Side-chain substitutions in a minibinder against an EVE domain protein

The target was an EVE domain-containing protein from Actinomycetes: MSDAFTVLWTHETCRALRREGRVGEQPPVAFSGVHTSLPAWSSARPGDEVYALHVNRRVAYVVSHMRILSMERQPCCGTPPATWQDPKHPGHDAWEMLGADGCGASPVHVEGTPVRFDQPIPGELLERLTWRNRRGQTRVLKYVQDGLLERSISLQGFYRLTPESADELAALVHANA

The starting binder had 79 residues: SEVRRIMTKEELGKLVARAVKLIARMEANNAPMNDINDVEQAAAWVYKLYRSGDIDDPDDDGVDAVIVLRDLVKKFEAQ

Predicted complex (target, then binder):
């Protein structure tokens, strides 16, 4: 059985995808790791699944359901975060920005469902979703109030879903296909 | 607004540097992982603004990330 993870695509990224006419395209990359954004990256493997999420007006949307094709972690330069360098190759478009390299960065290459921005996670489901952190503790989503996400920051990162939550997101995506 | 004042590139860089030192101390002290993750999530977003963003007119998520990080750093540095 594969594991499933979530990753947050920022408003900036999703706006770029819309401006570039990429709604309906299959994403080639889920994200590129940076020093502080990979709490679960070391446990992800080809064949695992990733749900790209976007938050707009306190509603979380599933943008794409993806399967990891390849990933290779590049060695970190070992410097403290305060001295981290900017990416050497800033992207020219939304996909290149998502897959931009950097110290410790490695593009997570995927195949996924076409990008869409009309697949909301119902508030009741959002309240139930759980992840496991790197110490194996189960986490609920912070800052959810009355089914709305007050702060999108709680989705920032690359986090393992519990099997139960992965099943619920898979069912949601399947029902709306 | 207050967020615009804190959003200079220099101020964001200093805030991230404080957050990084704090995370290292929290790890060394075996702080609860949820608290460490909260600081990490906010720091990562503010660092993104520091690197590339339009810090003069950030979107609501960027403003929120700065507020959250500042509050978390203040809270946990006092412990």
């Amino acid at each position: 059985m594969s594991d499933a993870f979530t990753v947050l695509w920022t408003h900036e990224t999703c706006r770029a995808l819309r401006r570039e006419g990429r709604v309906g395209e299959q994403p080639p990359v889920a994200f590129s790791g940076v020093h502080t954004s990979l709490p679960a990256w070391s446990s992800a493997r080809p064949g695992d699944e990733v749900y790209a999420l976007h938050v707009n007006r306190r509603v979380a949307y599933v943008v794409s359901h993806m399967r990891i094709l390849s990933m290779e972690r590049q060695p970190c330069c070992g410097t403290p975060p305060a001295t981290w360098q900017d990416p050497k190759h800033p992207g020219h478009d939304a996909w290149e920005m998502l897959g931009a390299d950097g110290c410790g960065a490695s593009p997570v290459h995927v195949e996924g469902t076409p990008v869409r921005f009309d697949q909301p996670i119902p508030g009741e489901l959002l309240e139930r979703l759980t992840w496991r952190n790197r110490r194996g503790q189960t986490r609920v989503l912070k800052y959810v109030q009355d089914g709305l996400l007050e702060r999108s920051i709680s989705l920032q990162g690359f986090y393992r879903l519990t099997p139960e939550s992965a099943d619920e997101l898979a069912a949601l995506v399947h029902a709306n296909a | 607004s207050e967020v615009r004042r804190i959003m200079t590139k220099e101020e964001l860089g200093k805030l991230v540097a404080r957050a990084v030192k704090l995370i290292a101390r929290m790890e060394a002290n075996n702080a609860p992982m949820n608290d460490i993750n909260d600081v990490e999530q906010a720091a990562a977003w503010v660092y993104k603004l520091y690197r590339s963003g339009d810090i003069d007119d950030p979107d609501d998520d960027g403003v929120d990330a700065v507020i959250v990080l500042r509050d978390l750093v203040k809270k946990f540095e006092a412990q």

The site included a basic patch of target residues R134, R135, R139 and K142, along with the stretch from R151 to Y159. The binder's second helix supplied most contacts, with W45 resting against target L8, S152, I153 and Q156. All structures and binding effects described here came from computation, not measurement. Each variant was built from and compared with the working design, meaning the best sequence up to that point.

The first variant, M33D, replaced a second-helix methionine that lay against target N133, R134 and R135. Once it was made, the predicted interaction was undermined. No reliable bound arrangement emerged, so the cause was uncertain, though a short, charged aspartate would probably cover that loop less well than methionine.

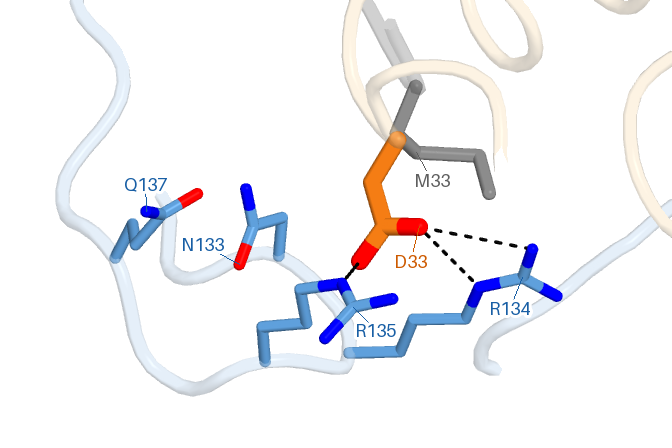
Binder M33D is shown with the old side chain gray, the new one orange, and target N133, R134, R135 and Q137 blue. Here and below, any dashes link polar atoms that lie close in one sampled model; a bond that most other predictions lack is treated as absent in the text.

S52R changed a second-helix serine that had no consistent target contact. Upon this substitution, the complex was predicted to form more readily, and R52 joined the working design. The arginine formed a salt bridge with target E12 and touched M97. Contacts of binder Q41, K48 and R51 also changed, so the bridge itself was not necessarily responsible.

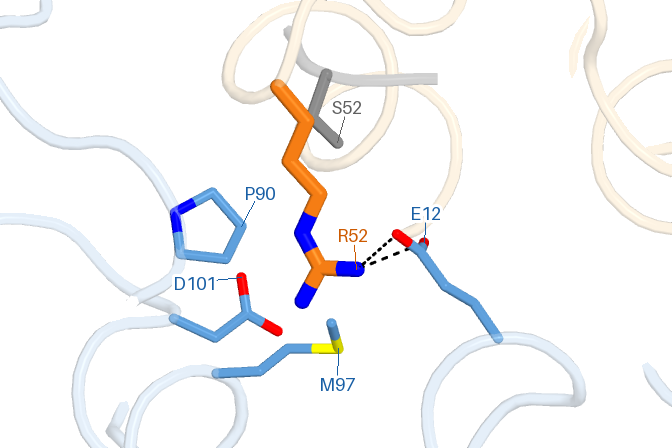
Binder S52R is shown with target E12, M97 and D101.

N37E replaced a second-helix asparagine that hydrogen-bonded to target Y159. This variant was predicted to bind far more tightly and became the working design. E37 lay against target N133 and R134, forming a salt bridge with the arginine and a hydrogen bond to its backbone. The binder shifted, giving up some bonds to target R135 while its N34 gained hydrogen bonds to N133, T138 and R139. Glutamate apparently had both the charge and the reach for this basic loop.

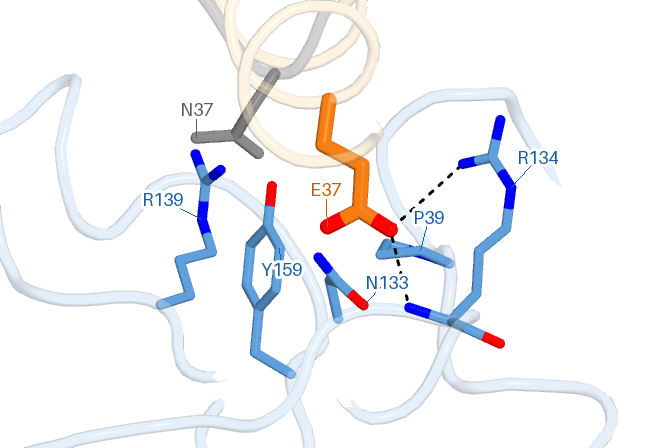
Binder N37E is shown with target N133, R134, R139 and Y159.

R51L altered a second-helix arginine that only grazed target T79 and P80. It was expected to leave affinity about the same and was not kept. Leucine settled against P80, but this peripheral nonpolar contact seemed to add little.

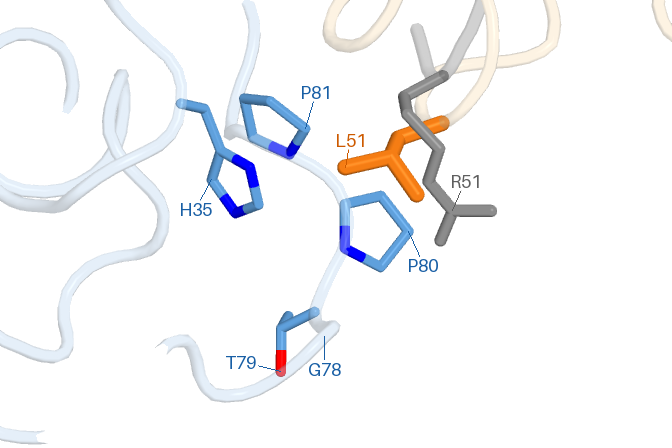
Binder R51L is shown with target T79, P80 and P81.

E37D shortened the glutamate that engaged target N133 and R134. With this change, the modelled interaction weakened. Aspartate retained the salt bridge to R134 but lost the packing and the backbone hydrogen bond, suggesting that glutamate's extra methylene provided something charge alone could not.

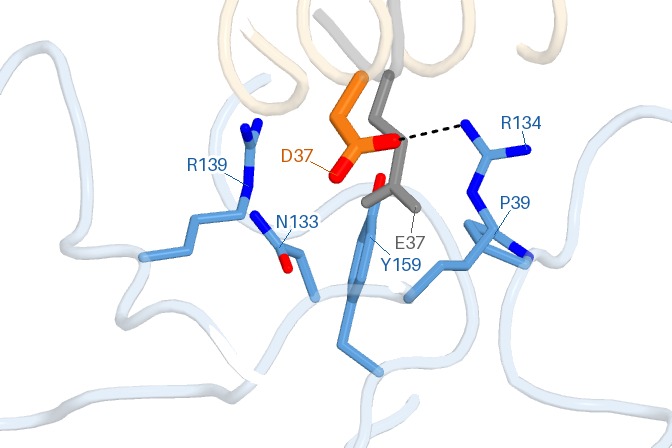
Binder E37D is shown with target N133 and R134.

Q41N shortened a glutamine, midway along the second helix, that hydrogen-bonded to target R139 and the backbone of I153, S154 and Q156. Upon substitution, the complex was predicted to form much less readily. Asparagine touched Q156 and bonded to Y159 instead. Its amide probably could not reach the backbone partners that had repaid the cost of removing a polar group from water.

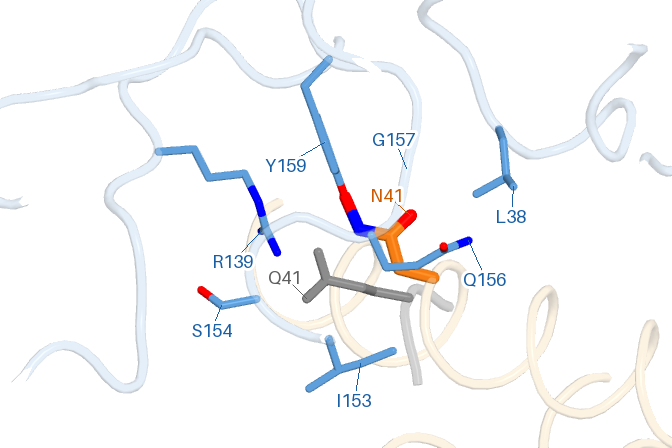
Binder Q41N is shown with target I153, S154, Q156 and Y159.

Q41D exchanged the same backbone-binding glutamine for an acid. The variant was computed to bind far less tightly than the working design. Aspartate contacted only target Y159, and likely combined asparagine's short reach with the greater cost of burying a charge.

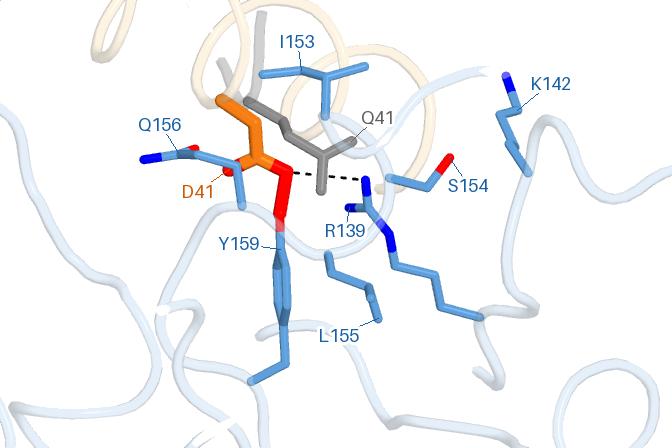
Binder Q41D is shown with target R139, S154, Q156 and Y159.

E40K reversed the charge of a second-helix residue paired with target R134. It was expected to lower affinity sharply. Lysine merely brushed target S37, while binder E27 lost its own bridge to R134 and binder N34 lost bonds to T138 and R139. A positive charge here probably unsettled the acidic cluster around R134.

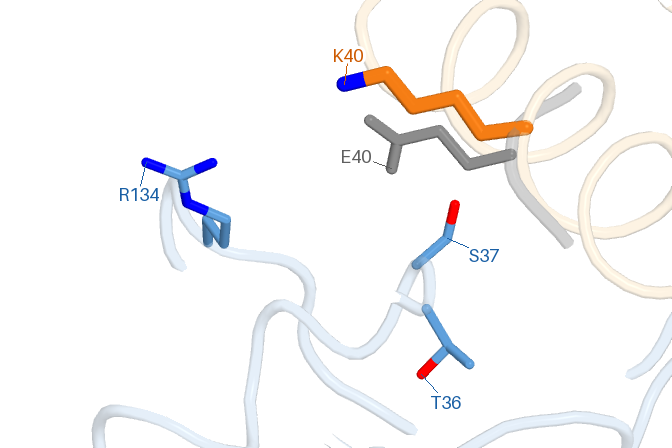
Binder E40K is shown with target T36, S37 and R134.

R52A removed the side chain that bridged to target E12. Once it was made, the predicted interaction was essentially preserved, and the working design retained R52. Alanine had no lasting contact, which implied that the bridge was dispensable, at least with binder E37 in place.

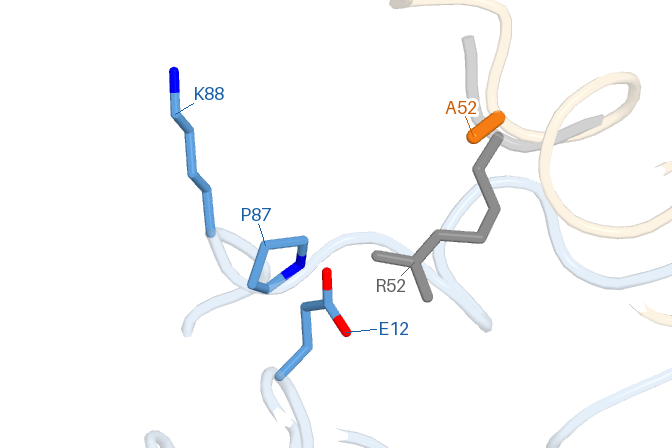
Binder R52A is shown with target E12, P87 and K88.

Q41R and D64E together replaced the glutamine bonded to the target backbone and a third-helix aspartate paired with target R151. The complex was then predicted to form much less readily. R41 bonded to target Y159 but brought positive charge close to R139, which lost its bridge to binder D38, while E64 scarcely met R151. Repulsion was a plausible cause, although the two effects could not be separated.

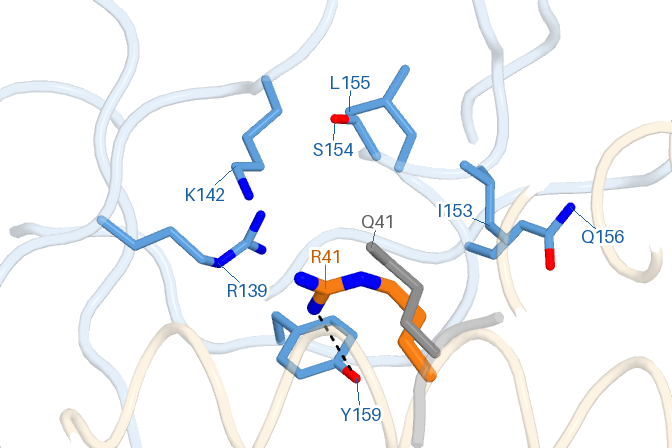
Binder Q41R is shown with target R139, S154, Q156 and Y159.

D61S replaced a third-helix aspartate that hydrogen-bonded to target H11 and S152. This variant was predicted to bind less tightly. Serine only skimmed S152, apparently too short to maintain those bonds, and a new contact between binder D59 and target H11 did not compensate.

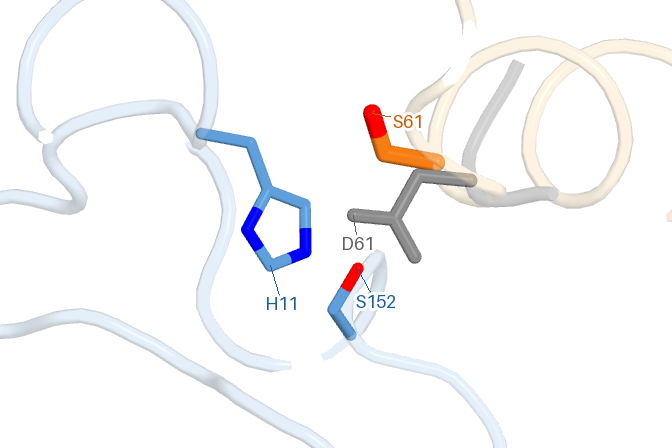
Binder D61S is shown with target H11 and S152.

E37R and A65V changed the glutamate holding target R134 and a third-helix alanine in faint contact with target I153. The pair was expected to lower affinity greatly. The binder could not be placed with confidence, so no contacts explained the loss. Repulsion between binder R37 and the basic loop seemed likely, but valine may have contributed.

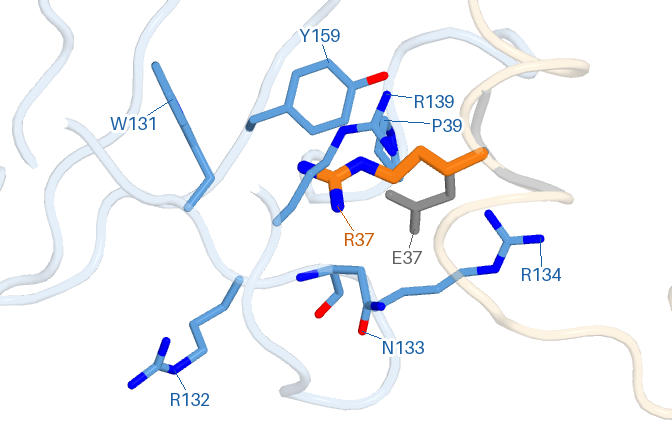
Binder E37R, laid onto the earlier design's pose, is shown with target N133, R134 and R139.

D61E and G62Q altered the aspartate bonded to target H11 and S152 and the adjacent glycine, which had no regular partner. Once both were made, the predicted interaction was strengthened, and both were carried forward. E61 lay against target T10, H11 and S152, bonding to S152 and the H11 backbone, whereas Q62 hardly reached E12. Binder W45 also met target T10, and binder D59 paired with R15. The contacts pointed to the longer acid, but neither substitution was tested alone.

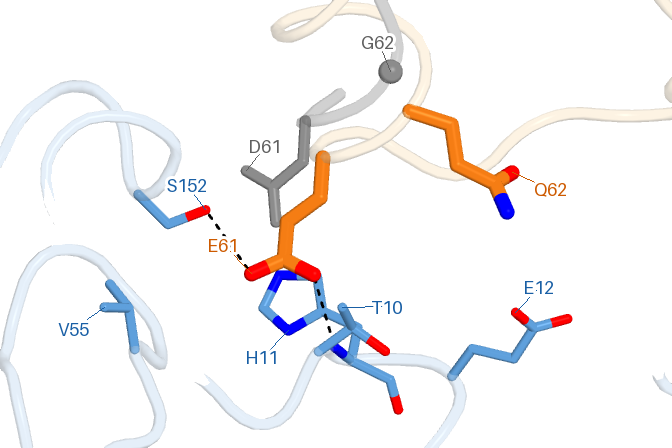
Binder D61E and G62Q are shown with target T10, H11, E12 and S152.

D59N neutralized the binder loop residue now paired with target R15. Upon this change, the complex was predicted to form about as readily, and D59 stayed. Asparagine made only glancing contact with target H11 and E12. The lost bridge was perhaps worth little, or was offset by new packing from binder N34 and K48.

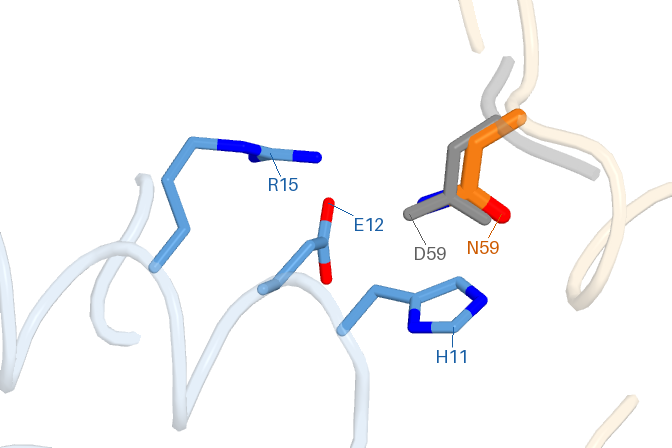
Binder D59N is shown with target H11, E12 and R15.

Q41L put a hydrocarbon in place of the amide bonded to the backbone of target I153, S154 and Q156. The variant was predicted to bind about as tightly and was not adopted. Leucine rested against target Q156 and Y159, and binder E37 gained a hydrogen bond to Y159. The backbone bonds thus appeared replaceable, probably because a nonpolar side chain can be buried without needing polar partners.

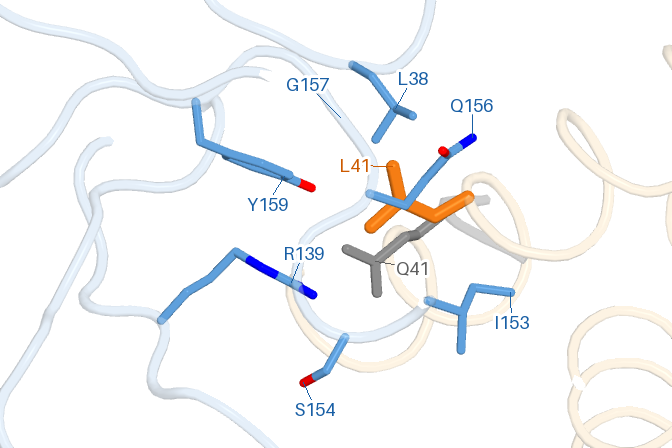
Binder Q41L is shown with target I153, S154, Q156 and Y159.

E37K and R51K replaced the glutamate bound to target R134 and an arginine that by then touched target P81 and bonded to the T79 backbone. Together they were expected to reduce affinity severely. No dependable complex was obtained. Charge reversal at position 37 was the likelier cause, since position 51 had tolerated leucine, but this was not isolated.

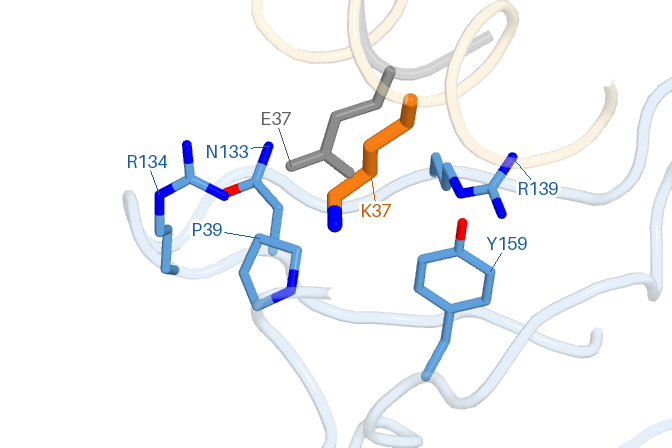
Binder E37K is shown with target N133, R134 and R139.

D38Q removed a second-helix charge that bridged to target R139 and K142. With glutamine in place, the computed interaction was weaker. Q38 touched K142 and hydrogen-bonded to Y143, while binder N34 lost its bonds to T138 and R139. Neutral contacts seemed a poor exchange for charge pairing in this basic patch.

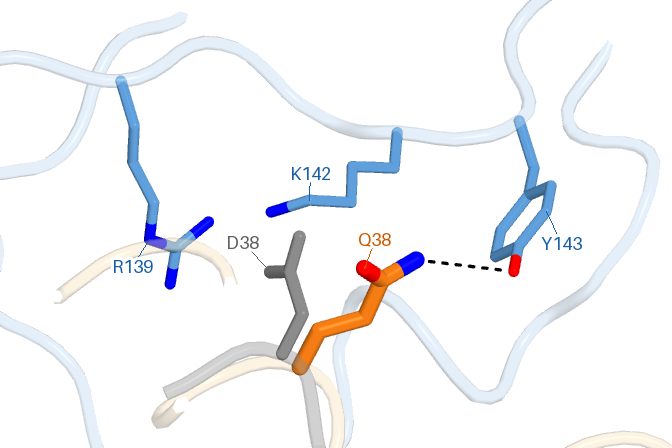
Binder D38Q is shown with target R139, K142 and Y143.

E37Q and R52K changed the binder's partners for target R134 and E12, respectively. Upon these substitutions, the complex was predicted to form less readily. K52 preserved the bridge to E12, but Q37 left N133 and R134 for Y159. Because glutamine matches glutamate in length, the missing charge was the probable cause, though an effect of lysine could not be excluded.

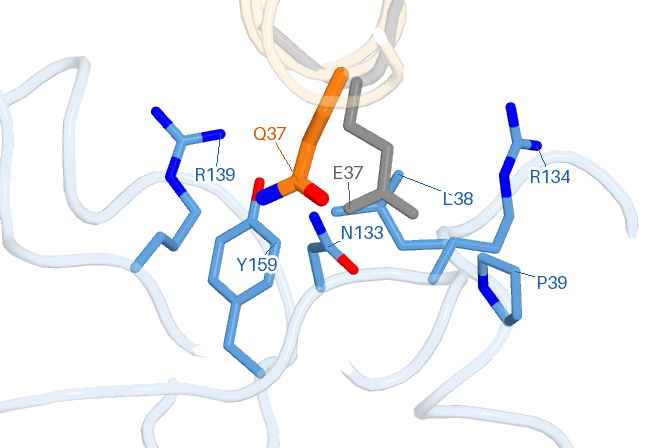
Binder E37Q is shown with target N133, R134 and Y159.

The best design overall carried N37E, S52R, D61E and G62Q, had a confidently modelled interface, and was predicted to bind far better than the start: SEVRRIMTKEELGKLVARAVKLIARMEANNAPMNDIEDVEQAAAWVYKLYRRGDIDDPDDEQVDAVIVLRDLVKKFEAQ

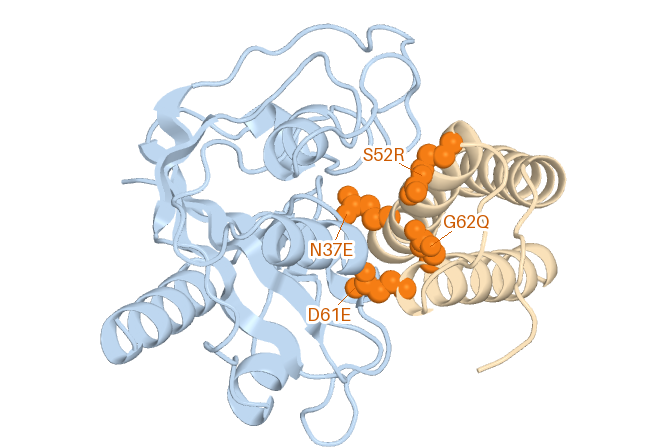
The final complex is shown with the target pale blue, the binder pale orange, and side chains that differ from the start as orange spheres.

Above all, the predictions favored acidic binder residues facing the target's basic patch: a full-length glutamate at 37 and another at 40 for R134, and aspartate at 38 for R139 and K142. Methionine was nevertheless preferred to aspartate at binder position 33. Position 41 suited either glutamine, which reached the target backbone, or nonpolar leucine. Glutamate at 61, tested together with Q62, was favored beside target H11 and S152. Binder W45 provided packing but was never varied, while positions 51, 52 and 59 tolerated some change. The choices to avoid, by these predictions, were positive charge at 40 and probably at 37 and 41, short polar side chains at 41, and serine at 61.